The target is an N-acetyltransferase from Lactococcus.

Target sequence: MKHEKQDLSALTEKLIIENVNLSVLTEVMMIETTGFSAEEAATETAMRERIEKVQDTFLVAKTDSGKVVGFIVACASKVRYITDELFENVRKNEEADDYLLVLSLAVLPEFQHQGIAGKLLFALENVAKKQQRKAISLTCLAEKVGFYEANGYCNEGVSTSSHAREIWYNLVLELAY

Starting binder: QNELAREARKIMSETNDEFVRLLREIRRLKKNSTDEEERERLEELEEELEEPEEEFIELVFLFYEEFDIDDDGSFRVRR

Predicted starting complex, target first:
Amino acid sequence: MKHEKQDLSALTEKLIIENVNLSVLTEVMMIETTGFSAEEAATETAMRERIEKVQDTFLVAKTDSGKVVGFIVACASKVRYITDELFENVRKNEEADDYLLVLSLAVLPEFQHQGIAGKLLFALENVAKKQQRKAISLTCLAEKVGFYEANGYCNEGVSTSSHAREIWYNLVLELAY
Amino acid sequence: QNELAREARKIMSETNDEFVRLLREIRRLKKNSTDEEERERLEELEEELEEPEEEFIELVFLFYEEFDIDDDGSFRVRR
């Protein structure tokens, strides 16, 4: 009787985190639409604009074979808290803006629970520090607050957003200089 | 385990701060220097610090592979 071997390749693959480019738009959109409902997911047009306008704060996680398995995208802002308008349109990042606002963080389901989101958050933290940003800010649902707190974020209370009739929390990582 | 992981994450973030601070200081000194020989030495130093920083980031990534830091699903990270 032959034993069925488990495929552990996804658990042991080395990951590279790098800035996005347009060649991976389709893969990024697949991750976005897999991870978010049709109401929450960015349109392809919005995602293309993010790649074009905020590439320097848009990171993808790739396997050795070049497969994109996760991404994080943020935009620079003068205000500390994200607003719903930024999910539809972004502007080119300005050096003078103090905050990075995370628009999306997503990992393919079969690659989750392997620390990939944490790696993406840390990589973005490094980018933000090198850009001399003062903080990274985002909103999340209650069940994700613990995840962001484990990654150094502080819960600053309920957001003004009522998207999807949910209660959203503002999570902020202050950056030291 | 969560407390230990949070503590390790803090140490990694503080170590990363040191690399960023050193590189920023070198770049500031280069920008303000009026001596071409001095700028060349500072540029060489900057390049020499980039490799150790990259190696440090790789060690951070090994940490994330070893520790299962909570649910990293995509659905709840927006807004």

Every structure and outcome here is a computer prediction of the interface, and none is a laboratory measurement.

Problem: What happens with two binder mutations, F to L at position 61 in helix 2 and F to M at position 75 in the tail loop?

Solution: Predicted binding is greatly reduced, so the starting design remains the reference, the running best against which variants are judged. F61 lies against target I17 and K119, while F75 only grazes target F36. The variant cannot be placed reliably, and either mutation could be responsible.

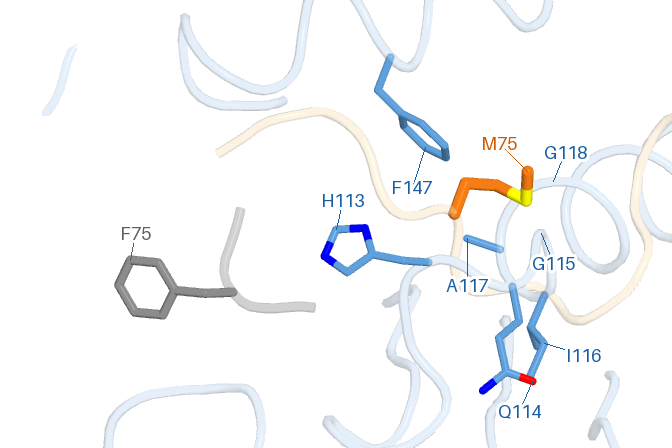
F to M at position 75, overlaid on the reference pose near target H113, A117 and F147, with the old side chain gray, the new one orange and target residues blue. Here and below, any dashes link polar atoms that lie close in one sampled model; a bond that most other predictions lack is treated as absent in the text.

Problem: How does Y to T at position 64, in helix 2, fare?

Solution: It ranks far worse. Y64 rests on target G118 and K119 and hydrogen bonds to target N151. The variant's pose is uncertain, but threonine is probably too short for either job.

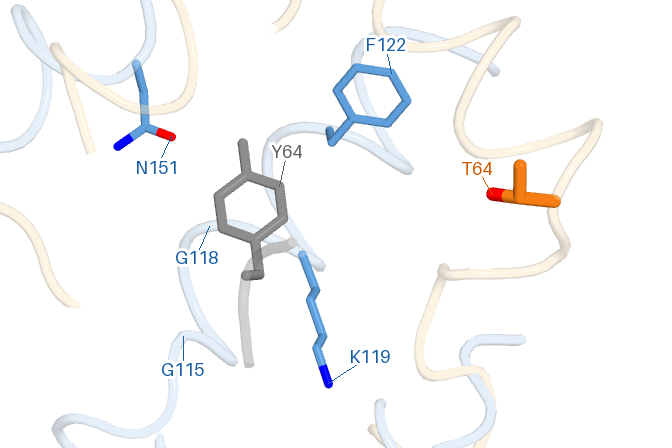
Y to T at position 64, overlaid on the reference pose by target G118, K119 and N151.

Problem: What about R to H at position 24, in helix 1, with G to A at loop position 73?

Solution: Predicted affinity is much lower, with no dependable pose. R24 hydrogen bonds to the target's K129 backbone and Q132, and leans on Q132 and Y177. G73 just brushes target Q112. Histidine may lack arginine's reach, though the alanine could also matter.

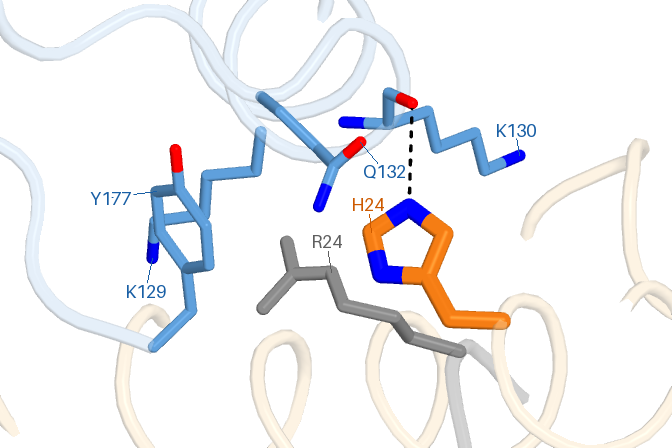
R to H at position 24, with target K129, Q132 and Y177.

Problem: What follows from R to P at position 24 with I to S at position 57, in helix 2?

Solution: The pair is predicted to be very harmful, and the pose is unresolved. Proline cannot make R24's hydrogen bonds and tends to break helices, while serine gives up the greasy surface that I57 sets against target F122. Their effects cannot be separated.

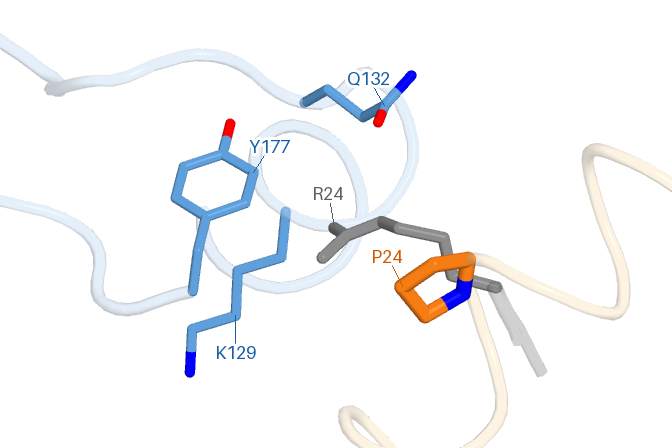
R to P at position 24, overlaid on the reference pose near target K129, Q132 and Y177.

Problem: What does D to S at loop position 68 do?

Solution: The variant ranks worse and has no trustworthy placement. D68 only skims target H113, so the contacts leave this unexplained.

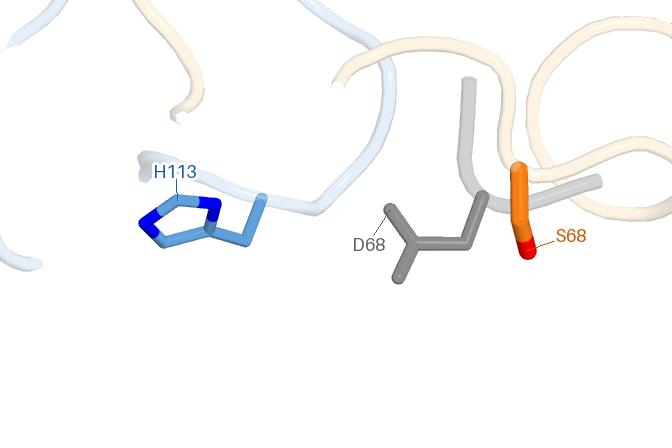
D to S at position 68, beside target H113.

Problem: How about R to E at position 6, in helix 1?

Solution: Predicted binding is sharply reduced, and the pose becomes unclear. R6 makes only glancing contact with target E149 and A150, but a negative charge here may be repelled by E149.

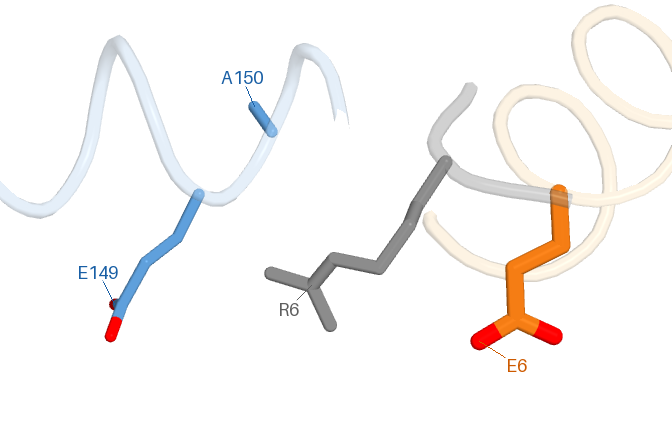
R to E at position 6, overlaid on the reference pose by target E149 and A150.

Problem: What is the effect of G to F at position 73?

Solution: Predicted affinity is lower, and the binder's placement is in doubt. G73's faint contact with target Q112 explains little. The loop may need glycine's flexibility or small size.

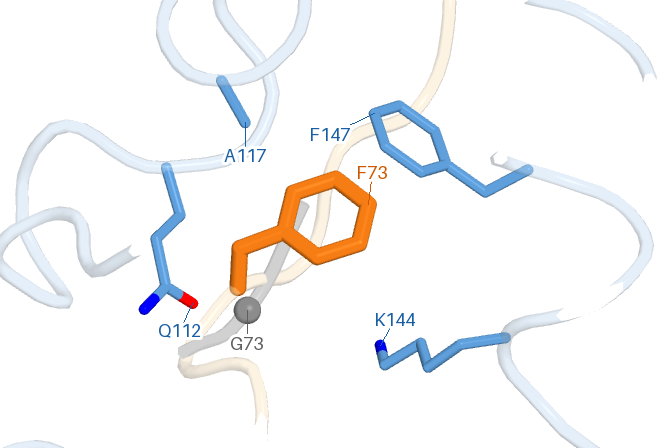
G to F at position 73, near target Q112, K144 and F147.

Problem: Where does R to E at position 9, in helix 1, rank?

Solution: It ranks far worse, without a credible pose. R9 forms a salt bridge with target E125 and lies along target F122 and N151. Glutamate would likely turn that attraction into repulsion.

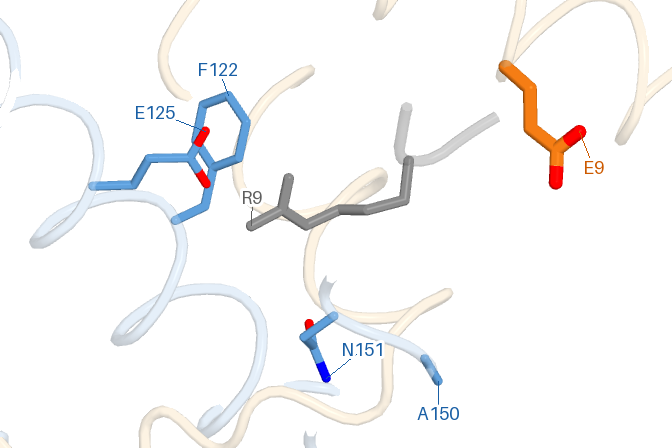
R to E at position 9, overlaid on the reference pose with target F122, E125 and N151.

Problem: What comes of R to A at loop position 76?

Solution: Predicted binding is improved, and this variant becomes the reference. R76 touches target L141, whereas A76 sits against target L105. Binder F56 also reaches target F122, and Y64 reaches target G115. Removing a long, charged side chain may let the tail settle on nonpolar surface and the helices seat better.

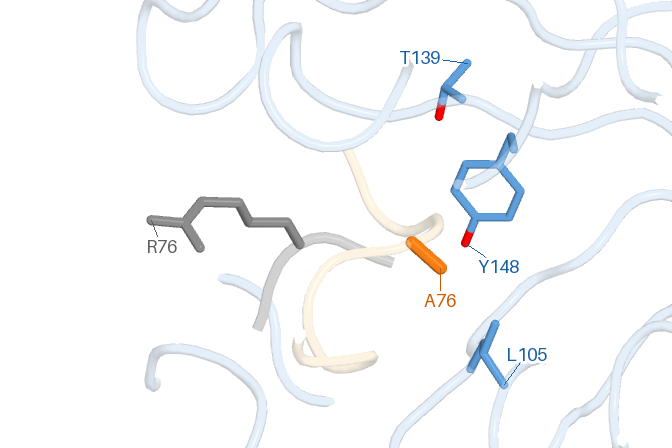
R to A at position 76, with the old binder overlaid on the new pose near target L105, T139 and Y148.

Problem: What about M to I at position 12, in helix 1, with F to W at position 61?

Solution: Together they are predicted to be harmful. I12 contacts target F122 more fully than M12 does in the reference, and W61 keeps target I17 and K119. However, binder R9 loses F122, N16 loses its hydrogen bond to target K129, and E65 stops lying against K119. Either new shape could be displacing its neighbors.

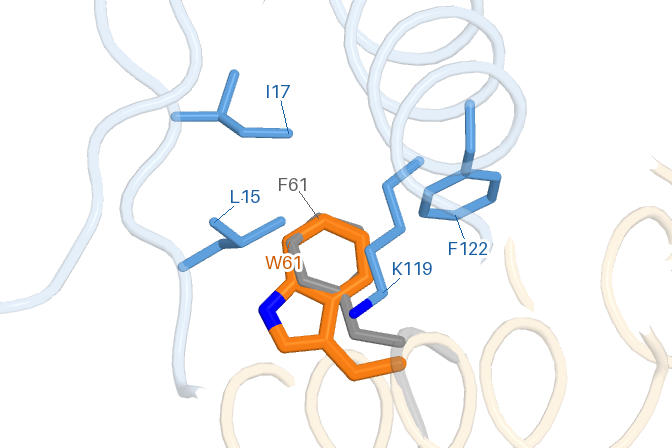
F to W at position 61, with target I17, K119 and F122.

Problem: How does F to L at position 61 fare with D to R at loop position 72?

Solution: Predicted affinity is far lower, and no clear pose emerges. Leucine offers less surface to target I17 and K119. D72 lightly touches target Q112, H113 and K144, and that lysine could repel arginine. Both variants carrying L61 rank far worse, but neither isolates it.

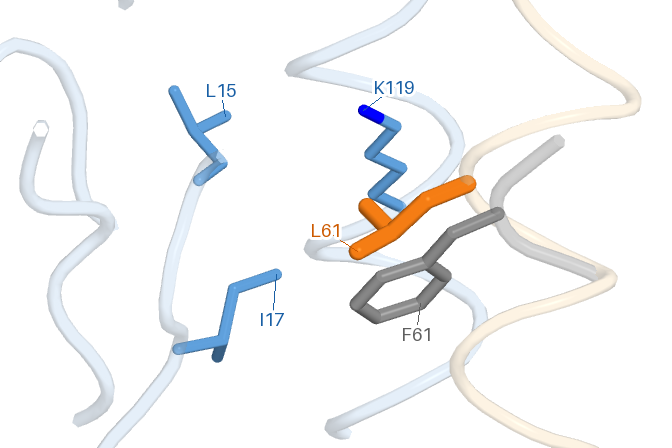
F to L at position 61, overlaid on the reference pose by target L15, I17 and K119.

Problem: What happens with M to F at position 12?

Solution: The variant ranks far worse. F12 presses on target F122, and the binder's tail gains contacts with target G35, L105 and A117. Yet binder R9 and F56 lose F122, and N16 loses its bond to target K129. As with isoleucine, a stiffer side chain here seems to crowd others away from F122.

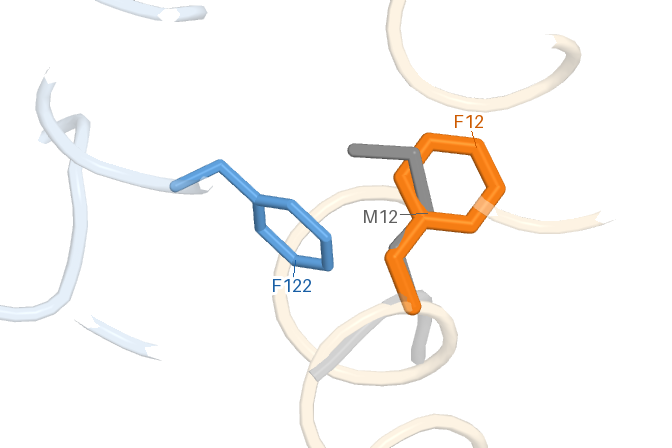
M to F at position 12, beside target F122.

Problem: What does D to P at loop position 71 do?

Solution: Predicted binding is essentially unchanged, and the reference stays. D71's salt bridge with target K144 disappears, while binder residues 70, 71, 73 and 74 gain backbone hydrogen bonds to target H113 or Q112. The changes may offset each other.

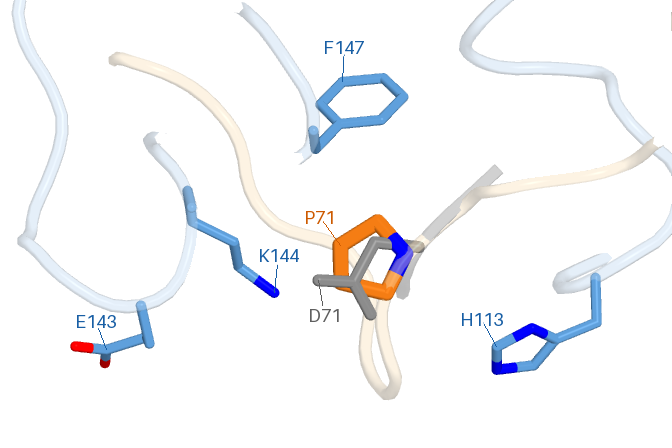
D to P at position 71, near target H113, K144 and F147.

Problem: How about I to M at position 57?

Solution: Predicted affinity is higher, making this the new reference. M57 keeps isoleucine's contact with target F122, and binder M12 now rests on that ring too. An unbranched side chain may let the cluster fit together better.

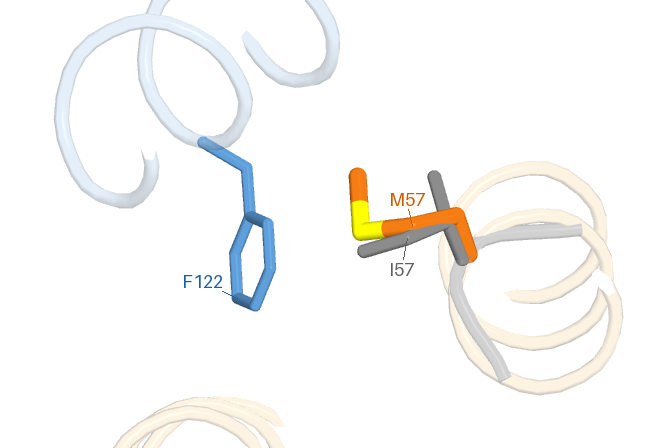
I to M at position 57, beside target F122.

Problem: What follows from V to D at position 20, in helix 1?

Solution: The mutation is predicted to be very harmful, leaving the pose undetermined. V20 nestles against target K129 and K130. Aspartate might seem to suit lysines, but this position probably needs nonpolar contact with their carbon chains.

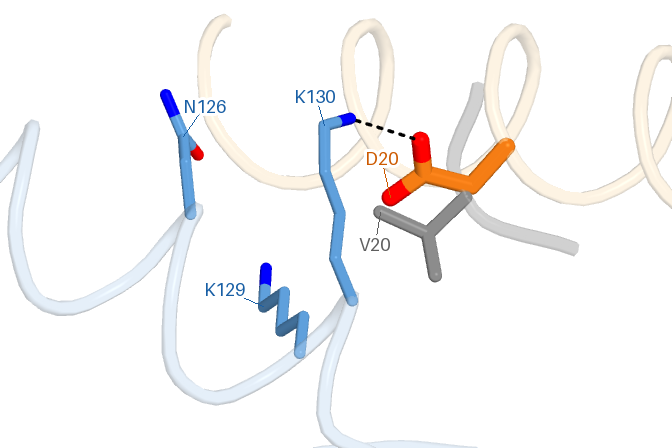
V to D at position 20, with target N126, K129 and K130.

Problem: What about N to L at position 16, in helix 1, with M to F at position 57?

Solution: The pair ranks better and becomes the reference. N16 touches target F122 and hydrogen bonds to N126 and K129, whereas L16 fits against all of these and E125. F57 keeps F122 and adds N126. In the tail, binder R79 gains a salt bridge with target D84 and a hydrogen bond to S161. Broader nonpolar contact plausibly outweighs the lost hydrogen bonds, though neither mutation can be credited alone.

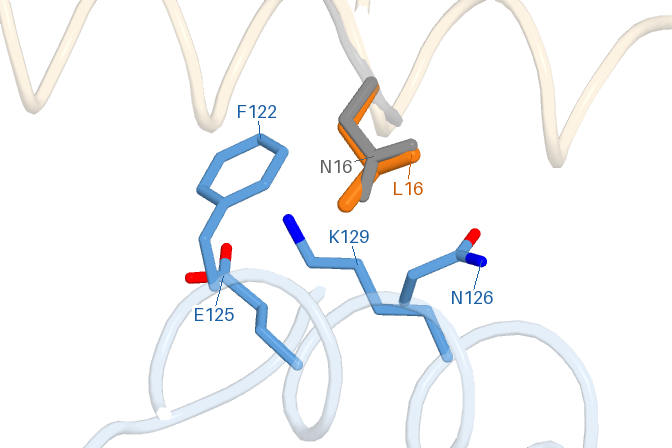
N to L at position 16, with target F122, E125, N126 and K129.

Problem: How does D to P at position 71 fare in this reference?

Solution: It is predicted to be harmless but no help, so it is not kept. D71 now only grazes target Q112, H113 and F147. P71 settles against F147, while binder V77 loses target L103, apparently an even trade.

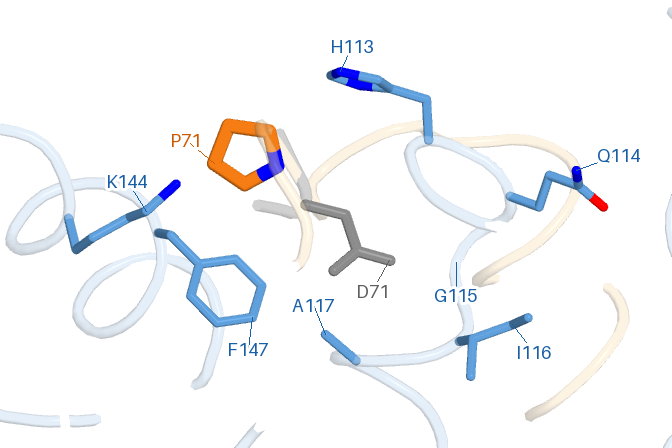
D to P at position 71, near target H113, K144 and F147.

Problem: What is the effect of Y to W at position 64?

Solution: Predicted binding is greatly reduced. W64 keeps target G118 and K119 and reaches F122, but loses G115 and tyrosine's hydrogen bonds to the G118 backbone and N151. Binder R79 also loses its bonds to target D84 and S161, though D71 gains a backbone bond to H113. Taken with threonine, this suggests the site needs both tyrosine's shape and its well-placed hydroxyl.

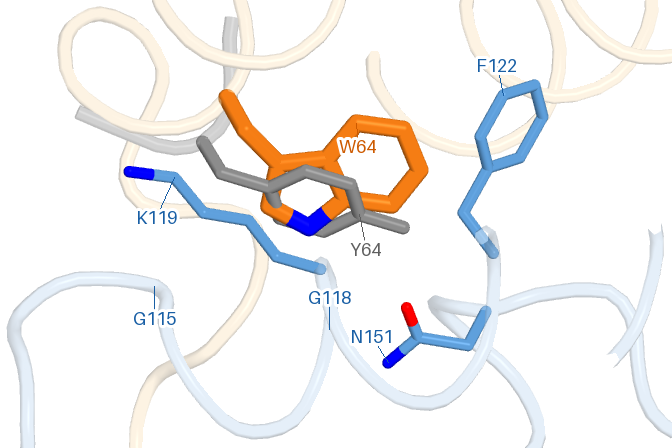
Y to W at position 64, with target G118, K119, F122 and N151.

The best design carries N to L at position 16, I to F at position 57 and R to A at position 76. It ranks far better than the start, and its interface is predicted with confidence.

Final binder: QNELAREARKIMSETLDEFVRLLREIRRLKKNSTDEEERERLEELEEELEEPEEEFFELVFLFYEEFDIDDDGSFAVRR

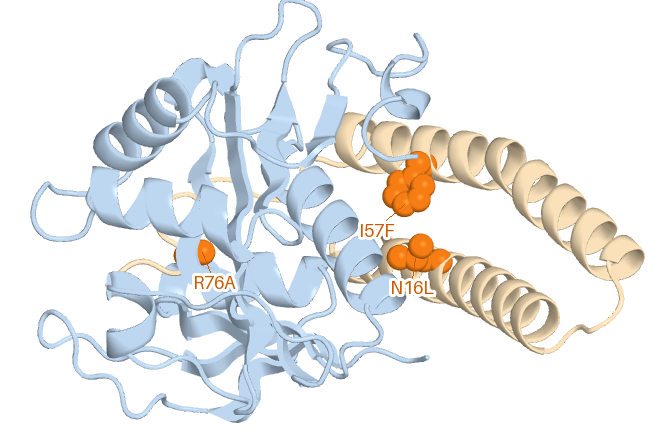
The final complex, with the target pale blue, the binder pale orange and side chains that differ from the start as orange spheres.

Against this target, the predictions favor a nonpolar cluster around its F122, built from binder M12, L16, F56, F57 and V60. Next to it, they favor tyrosine at position 64, and F61 covers target I17 and K119. Complementary charges ring this core: binder R9 pairs with target E125, D17 with K129, E53 with K130 and E65 with K119. Position 20 suits a nonpolar residue, and R24 lies against target Q132 and Y177. In the tail, alanine is favored over arginine at position 76, while F75 and V77 supply nonpolar contact and R78 and R79 pair with target E32 and D84.

The predictions disfavor acidic residues at binder positions 6, 9 and 20, phenylalanine at 12 or 73, serine at 68, and threonine or tryptophan at 64. Replacing R24 or F61 also looks risky, although those mutations appear only alongside others.